The antibody Fv studied here covered a surface made of strands and loops toward the C-terminal end of its target, with a hydrophobic stretch flanked by arginines and lysines. The target was UDP-3-O-[3-hydroxymyristoyl] glucosamine N-acyltransferase non-repeat region domain-containing protein from a Thermoproteota archaeon, possibly a single domain of it. All structures and changes in binding described here were predicted by computation, and none was measured.

Target sequence: MTFTNDMYPRAVSDSWEICKTLVKKGASIGANATIICNTTLGEYCMIGSGAVVTRDVPAHGLVVGNPARLVGYVCKCGQPLKDEISRDDKSIKMQCSKCNNETVISIKK

Starting Fv: VH: EVKLLESGGGLVQPGGSLKLSCAASGFTFSNYYMNWVRQAPGKGLEWIGEINDDGSEINYTPSLKDKFIISRDNAKNTLYLQMIKVRSEDTALYYCVRNLDDLAIWASWGQGTLVTVSA VL: QAVVTQESALTTSPGETVTLTCRSSTGAIGEHVVLNWVQEKPDHLFTGLIGGVSLRVPGVPARFSGSLIGDKAALTITGAQTEDEAIYFCALWLDSAYVFGGGTKLTVL

Computed backbone of the complex, before any changes:
């Protein structure tokens, strides 16, 4: 994986703007992923191998590709979540088919 | 009920311009990524591009980026597609597509609006 | 240039299980994929079915499921019904754009 710390990289630039990446508890980062600075990786999110993360990743979010796209959610155990129990305008409650744990996913309203 | 209604299609001459609209209702439009997809007569589907919730990020199929401008007006719940210097191969049904929640997953599609490019 | 390949046509009968596949010229389709399955009914009535490998769009009947089979993504209809007669497209995010397959015409006799 690669983390960047220069928001405006140039081969001949002699000036830098340093920025940070926040990696929260349980975040998983796949091999050869690139994480652009000024991003937050949410709790228990999963970054697919080779992904280029250019924006914040929500908690439990599975992001893949370049640029990384949110394609689903994962349990604390790492299993993809596919079984929706309930939802309202702000969240989805999902159940893991492997460990039966319930996860509340925050969604943008 | 989620509704997406495209409009603004019609007959246009090669080299002309046309602006398509997609009126959205039944959901909070400003929270959703939107897409334009087209289908030429007797052909498969082609993704034109997408726009994020506030319009700050727009992605296009690379070969189409100089032909189209995607925009949105969240106050009017309307998605737009500006077509530039149309050619005969731009004849197609044009569809407005909404993503599911925050996901890169297509859920709701409009009925399409027909653009016919003819001399 | 990347190509997405689907069966051009398949025929099934009511009550049968049928599997449609989606293959990428760029390599094997894995769990971490930006993928959409879309149904087209007459006249140009499109609906999203599945995103990622297996996440069903709310409201899509449970007989529709997504999976991986070998190097391909698969859409399975378990207990096909006559109203499932349609054209089914897959689309993959490859490089910098979604690329659609040619669509599979499913006939239910």

Binder residues carry the prefix H: (heavy chain) or L: (light chain), target residues carry none, and numbering is sequential along each chain. Each variant was made from, and compared with, the best design so far, called the template.

In the starting model, CDR-H3 lay along a target strand. H:Leu103 packed against Leu70, Val71, Gly72 and Tyr73, and H:Ala104 formed a main-chain hydrogen bond with Leu70. In CDR-H2, H:Glu50, H:Asp53 and H:Glu57 formed salt bridges with Arg69, Lys108 and Arg55, respectively. From the light chain, L:Trp93 rested against Arg69 and hydrogen-bonded to the Asn66 backbone.

## Variant 1: L:Ser54→Asp

With L:Ser54→Asp in CDR-L2, predicted affinity decreased. The serine had only grazed Lys82, whereas the aspartate formed a salt bridge with it, and L:Trp93 gained a hydrogen bond to the Pro67 backbone. These gains did not explain the outcome, although an exposed ion pair often returns little for the water it displaces. The starting design remained the template.

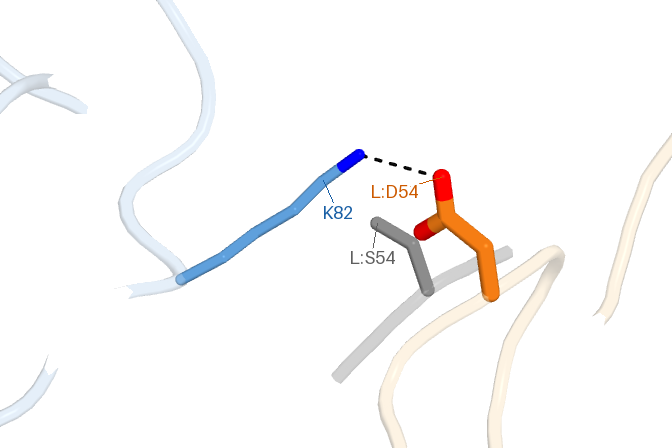
L:Ser54→Asp beside Lys82, with the old side chain in gray, the new one in orange and target residues in blue. Only one of the repeated predictions is pictured each time, with dashes for its possible hydrogen bonds; the text goes by what most predictions agree on, which may be fewer bonds.

## Variant 2: H:Asp101→Pro

The CDR-H3 swap H:Asp101→Pro left predicted affinity about the same. The salt bridge to Arg87 gave way to packing against Ile107. Elsewhere, L:Pro58 settled against Arg87 and H:Leu103 lost touch with Gly72. The ion pair thus appeared replaceable, perhaps because the new packing or the stiffer backbone compensated. The proline was not carried forward.

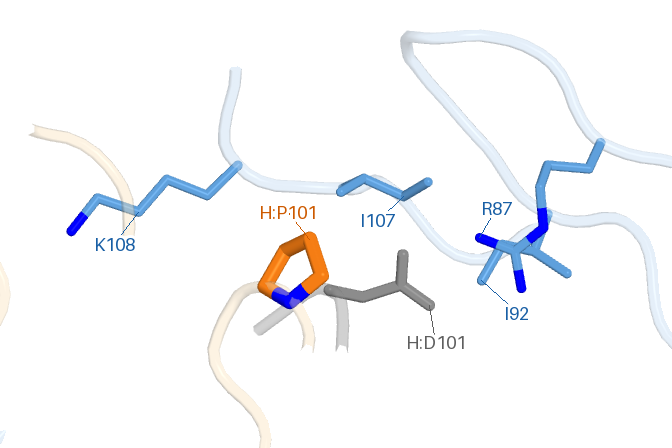
H:Asp101→Pro with Arg87, Ile92, Ile107 and Lys108.

## Variant 3: L:His32→Phe

The L:His32→Phe variant was predicted to bind about as well as the template. In CDR-L1, the phenyl ring lay against Gly48, Leu62 and Val64, just as the imidazole had. Making the ring more hydrophobic evidently added little on this nonpolar patch, and the histidine was retained.

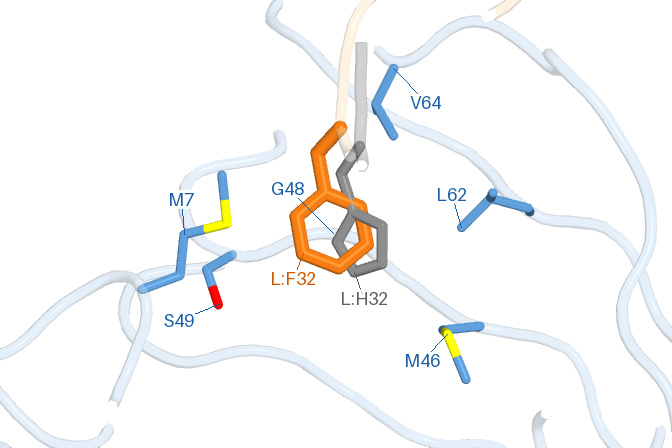
L:His32→Phe among Met46, Gly48, Ser49, Leu62 and Val64.

## Variant 4: H:Asp101→Leu

H:Asp101→Leu was expected to reduce affinity sharply. Like proline, leucine exchanged the Arg87 salt bridge for contact with Ile107. This time, however, the neighboring H:Asp102 lost both its packing on Lys108 and its hydrogen bond to that residue's backbone, while L:Ser54 gained a hydrogen bond to Lys82. Because proline had been tolerated, the missing charge alone was an unlikely cause, and disturbance of the adjacent residue seemed more plausible. The swap was discarded.

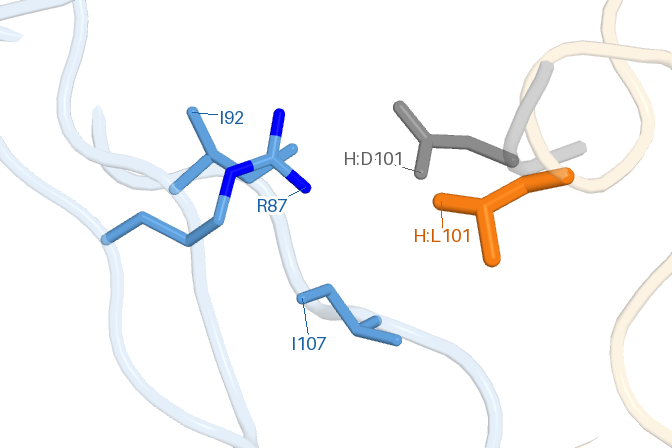
H:Asp101→Leu with Arg87, Ile92 and Ile107.

## Variant 5: L:Val34→Ala

Predicted affinity increased with L:Val34→Ala in CDR-L1. Valine had touched Val64, Arg69 and Val71, and alanine kept only the Arg69 contact. Meanwhile, L:Trp93 packed against Pro67 and hydrogen-bonded to its backbone. The smaller side chain may have let the light chain seat more comfortably. The hydrogen bond was probably not the whole explanation, since it had also appeared in variant 1. This design became the template.

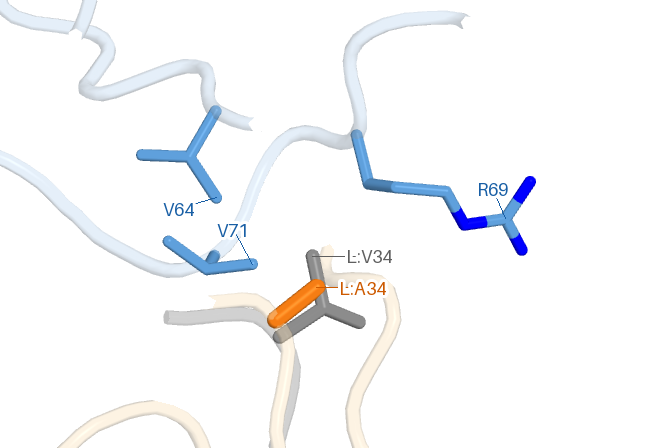
L:Val34→Ala facing Val64, Arg69 and Val71.

## Variant 6: H:Asn31→Asp

H:Asn31→Asp made no appreciable difference to predicted binding. Both residues packed against Lys109, the target's last residue, from CDR-H1. The added negative charge formed no salt bridge, possibly because a terminal lysine is mobile and well solvated. The asparagine stayed.

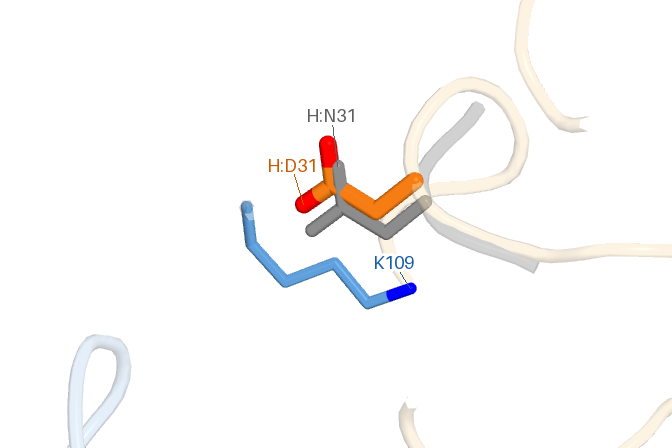
H:Asn31→Asp next to Lys109.

## Variant 7: H:Asp101→Glu

The H:Asp101→Glu variant was predicted to bind worse. Glutamate preserved the salt bridge to Arg87, but H:Asp102 no longer packed against Ile107. As with leucine, a side chain reaching farther from the backbone coincided with lost contact at the next position. This suggested that the fit of the loop mattered more here than charge, and the swap was not kept.

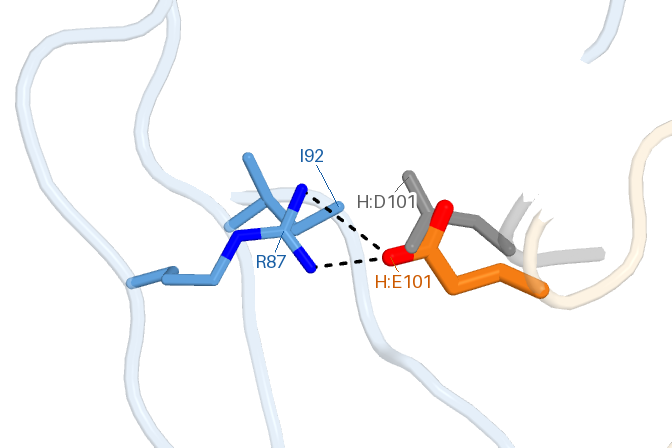
H:Asp101→Glu with Arg87 and Ile92.

## Variant 8: H:Tyr33→Asp

H:Tyr33→Asp in CDR-H1 was expected to enhance affinity. The tyrosine had hydrogen-bonded to Arg55, whereas the aspartate made no persistent contact with the target, so direct contacts did not account for the gain. A negative charge may have complemented the basic surface from a distance, or removing the ring may have relieved crowding. This variant, which also carried L:Ala34, became the template.

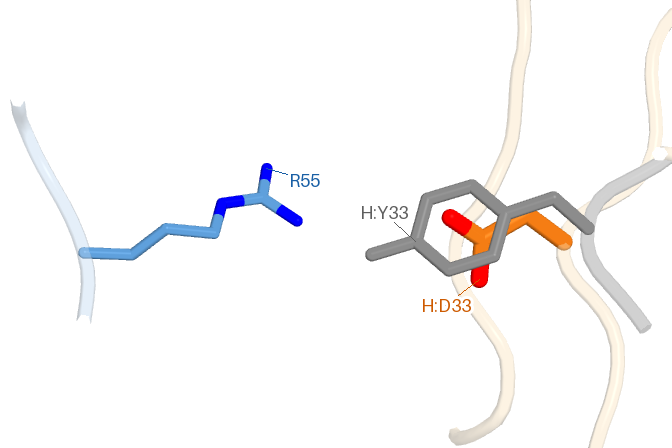
H:Tyr33→Asp near Arg55.

## Variant 9: L:Ala34→Tyr

With L:Ala34→Tyr, the Fv was expected to be a much weaker binder. Where alanine had touched only Arg69, tyrosine packed against Val64, Arg69 and Val71 and hydrogen-bonded to the backbone at Val64, Pro67 and Arg69. L:Leu55 also reached Lys82.

Other contacts were lost, however. L:His32 gave up a hydrogen bond that it made to the Ser49 backbone in the template, L:Trp93 lost its bond to Pro67, and H:Asp102 came away from Ile107. The ring probably acted as a wedge, in keeping with a predicted preference for alanine over both valine and tyrosine. Alanine was retained.

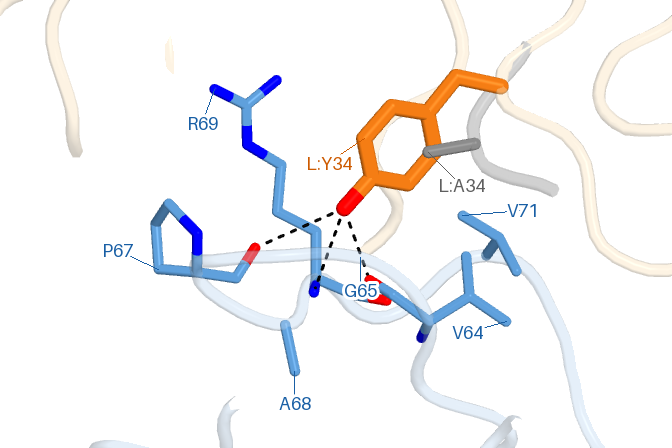
L:Ala34→Tyr among Val64, Gly65, Pro67, Ala68, Arg69 and Val71.

## Variant 10: L:His32→Asn

Predicted affinity was essentially unchanged by L:His32→Asn. Asparagine kept the hydrogen bond to the Ser49 backbone but gave up the histidine's packing against Gly48 and Val64. That packing therefore seemed to contribute little, at least while the polar contact remained. The template was left as it was.

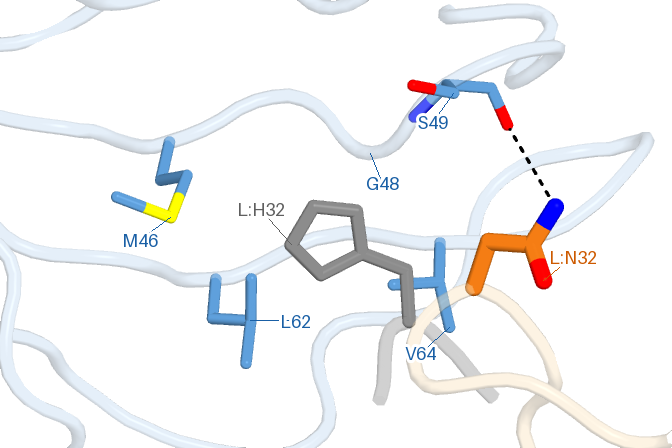
L:His32→Asn with Met46, Gly48, Ser49, Leu62 and Val64.

## Variant 11: L:Ser54→Asp

On the template containing H:Asp33 and L:Ala34, L:Ser54→Asp had no clear effect on predicted affinity. Unlike the serine, which scarcely reached Lys82, the aspartate packed against it and formed a salt bridge. Lys109 also gained a backbone hydrogen bond with H:Asn31, as well as packing and a salt bridge with H:Asp102. The earlier penalty was absent, but pairing with Lys82 brought no predicted benefit in either background, and the serine stayed.

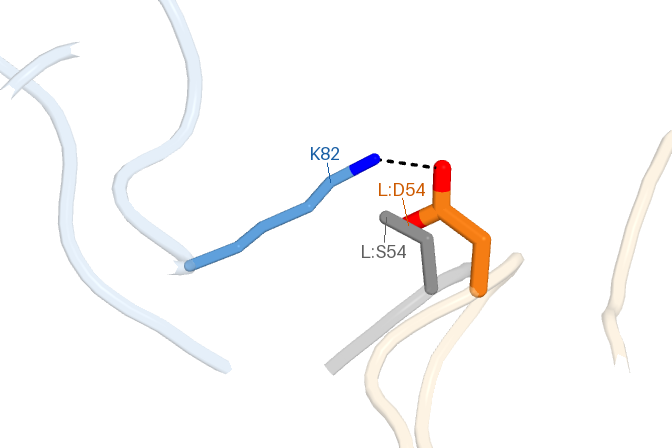
L:Ser54→Asp beside Lys82.

## Variant 12: L:Tyr98→Gln

The CDR-L3 variant L:Tyr98→Gln was expected to bind much like the template. Tyrosine and glutamine each made only glancing contact with Arg69, suggesting that the interface did not depend on an aromatic ring here. The swap was not adopted.

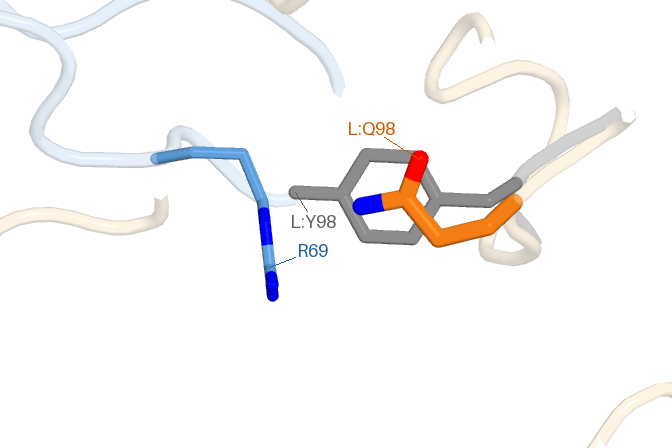
L:Tyr98→Gln near Arg69.

## Variant 13: H:Ile105→Val

Shortening a CDR-H3 side chain by H:Ile105→Val neither raised nor lowered predicted affinity appreciably. Both residues merely brushed Val71. H:Asp102 shifted its packing from Lys108 to Lys109 and formed a salt bridge there, and H:Asn31 gained a backbone hydrogen bond with Lys109. As in variant 11, extra contact with the terminal lysine came with no evident advantage. The isoleucine was kept.

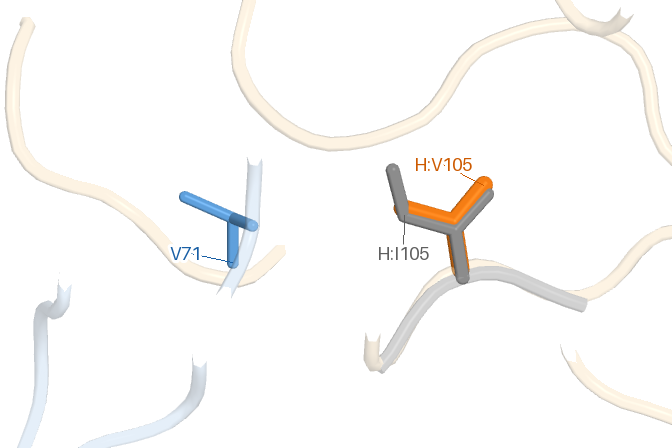
H:Ile105→Val next to Val71.

## Variant 14: L:His32→Phe

Repeated on the current template, L:His32→Phe again left predicted binding about level. Phenylalanine could not make the histidine's hydrogen bond to Ser49, but its packing extended beyond Gly48 and Val64 to Met46 and Leu62. Taken with the asparagine variant, this suggested that polar and nonpolar contacts were roughly interchangeable here. The template did not change.

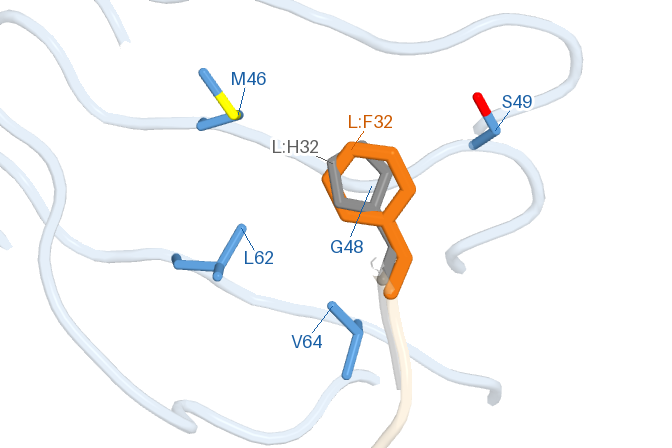
L:His32→Phe with Met46, Gly48, Ser49, Leu62 and Val64.

## Variant 15: H:Ala104→Leu

H:Ala104→Leu in CDR-H3 was predicted to be neutral for affinity. Leucine retained the alanine's packing on Arg69 and its main-chain hydrogen bond with Leu70. L:Leu55 gained contact with Lys82, while L:Trp93 lost its hydrogen bond to Pro67. There appeared to be room for a larger side chain, but it found no new partner and was not carried forward.

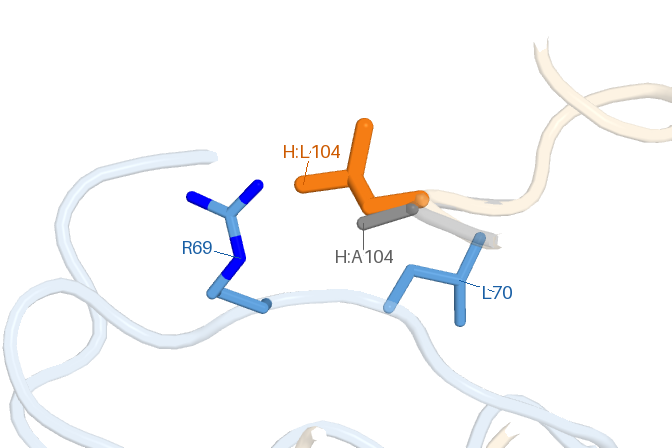
H:Ala104→Leu with Arg69 and Leu70.

## Variant 16: H:Asp102→Gly

Predicted affinity decreased with H:Asp102→Gly in CDR-H3. The aspartate had packed against Ile107 and Lys108 and hydrogen-bonded to the Lys108 backbone, whereas glycine retained only a marginal contact with Leu70. H:Asp101 moved against Ile107, and L:His32 gained Leu62 but lost its bond to Ser49. The side chain had probably anchored the loop to the target's C-terminal segment, and glycine may also have made the loop more flexible. The aspartate was retained.

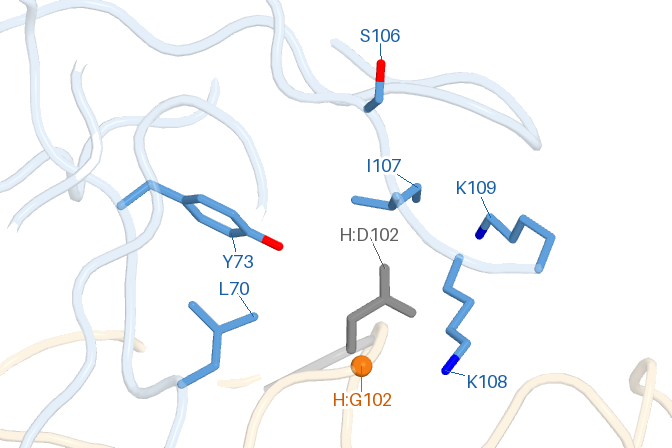
H:Asp102→Gly with Leu70, Tyr73, Ser106, Ile107, Lys108 and Lys109.

## Variant 17: H:Ala104→Glu

The H:Ala104→Glu variant was predicted to bind no better and no worse than the template. Glutamate kept the Arg69 packing and the main-chain bond with Leu70, and added salt bridges to Arg55 and Arg69 and a further hydrogen bond to the Leu70 backbone. H:Leu103, however, lost contact with Val71. Both arginines already had acidic partners in CDR-H2, so another carboxylate may have offered too little to outweigh its desolvation and the lost packing. The swap was not kept.

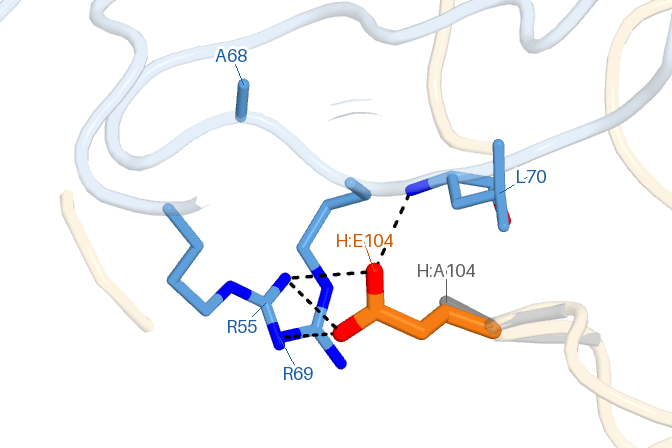
H:Ala104→Glu with Arg55, Ala68, Arg69 and Leu70.

## The final design

The best design overall was variant 8, which differed from the start by H:Tyr33→Asp/L:Val34→Ala. It was predicted to bind better than the starting Fv, and its interface was modelled with confidence.

Final Fv: VH: EVKLLESGGGLVQPGGSLKLSCAASGFTFSNYDMNWVRQAPGKGLEWIGEINDDGSEINYTPSLKDKFIISRDNAKNTLYLQMIKVRSEDTALYYCVRNLDDLAIWASWGQGTLVTVSA VL: QAVVTQESALTTSPGETVTLTCRSSTGAIGEHVALNWVQEKPDHLFTGLIGGVSLRVPGVPARFSGSLIGDKAALTITGAQTEDEAIYFCALWLDSAYVFGGGTKLTVL

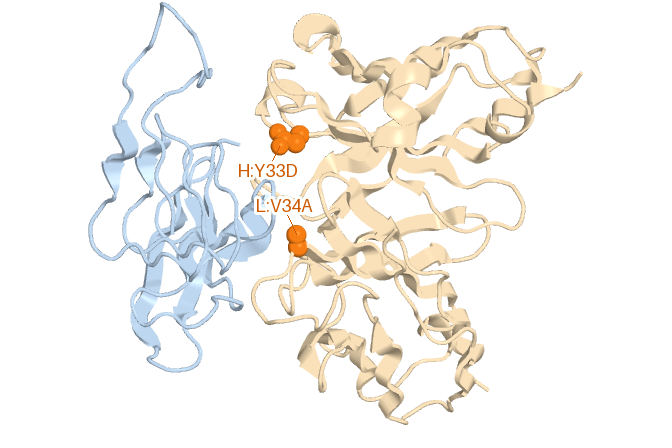
The whole final complex, with the target in pale blue, the binder in pale orange and the side chains changed by H:Tyr33→Asp/L:Val34→Ala as orange spheres.

## What the predictions favored

The modelled interface centered on CDR-H3 lying along the strand from Arg69 to Tyr73, with hydrophobic H:Leu103 covering it and the backbone of H:Ala104 bonded to Leu70. Acidic H:Glu50, H:Asp53 and H:Glu57 met the surrounding basic residues, and aromatic L:Trp93 lay against Pro67 and Arg69. Of these, only H:Ala104 was varied, and it tolerated leucine and glutamate. The roles of the others were inferred from structure alone.

The predictions favored a small side chain at L:34, facing Val64, Arg69 and Val71, and aspartate over tyrosine at H:33, near Arg55. They also favored keeping H:Asp102 against Ile107 and Lys108, preceded by a compact residue, aspartate or proline, at H:101. Position L:32 accepted either a ring or a small hydrogen-bonding side chain, and the swaps tried at H:31, H:105 and L:98 made little difference.

The predictions argued against bulk at L:34, leucine or glutamate at H:101, and glycine at H:102. Additional salt bridges to Lys82, Lys109 or the already paired arginines brought no predicted gain. Overall, the models favored an acidic binding surface that fitted without crowding and preserved the CDR-H3 contacts, rather than one that simply touched more of the target.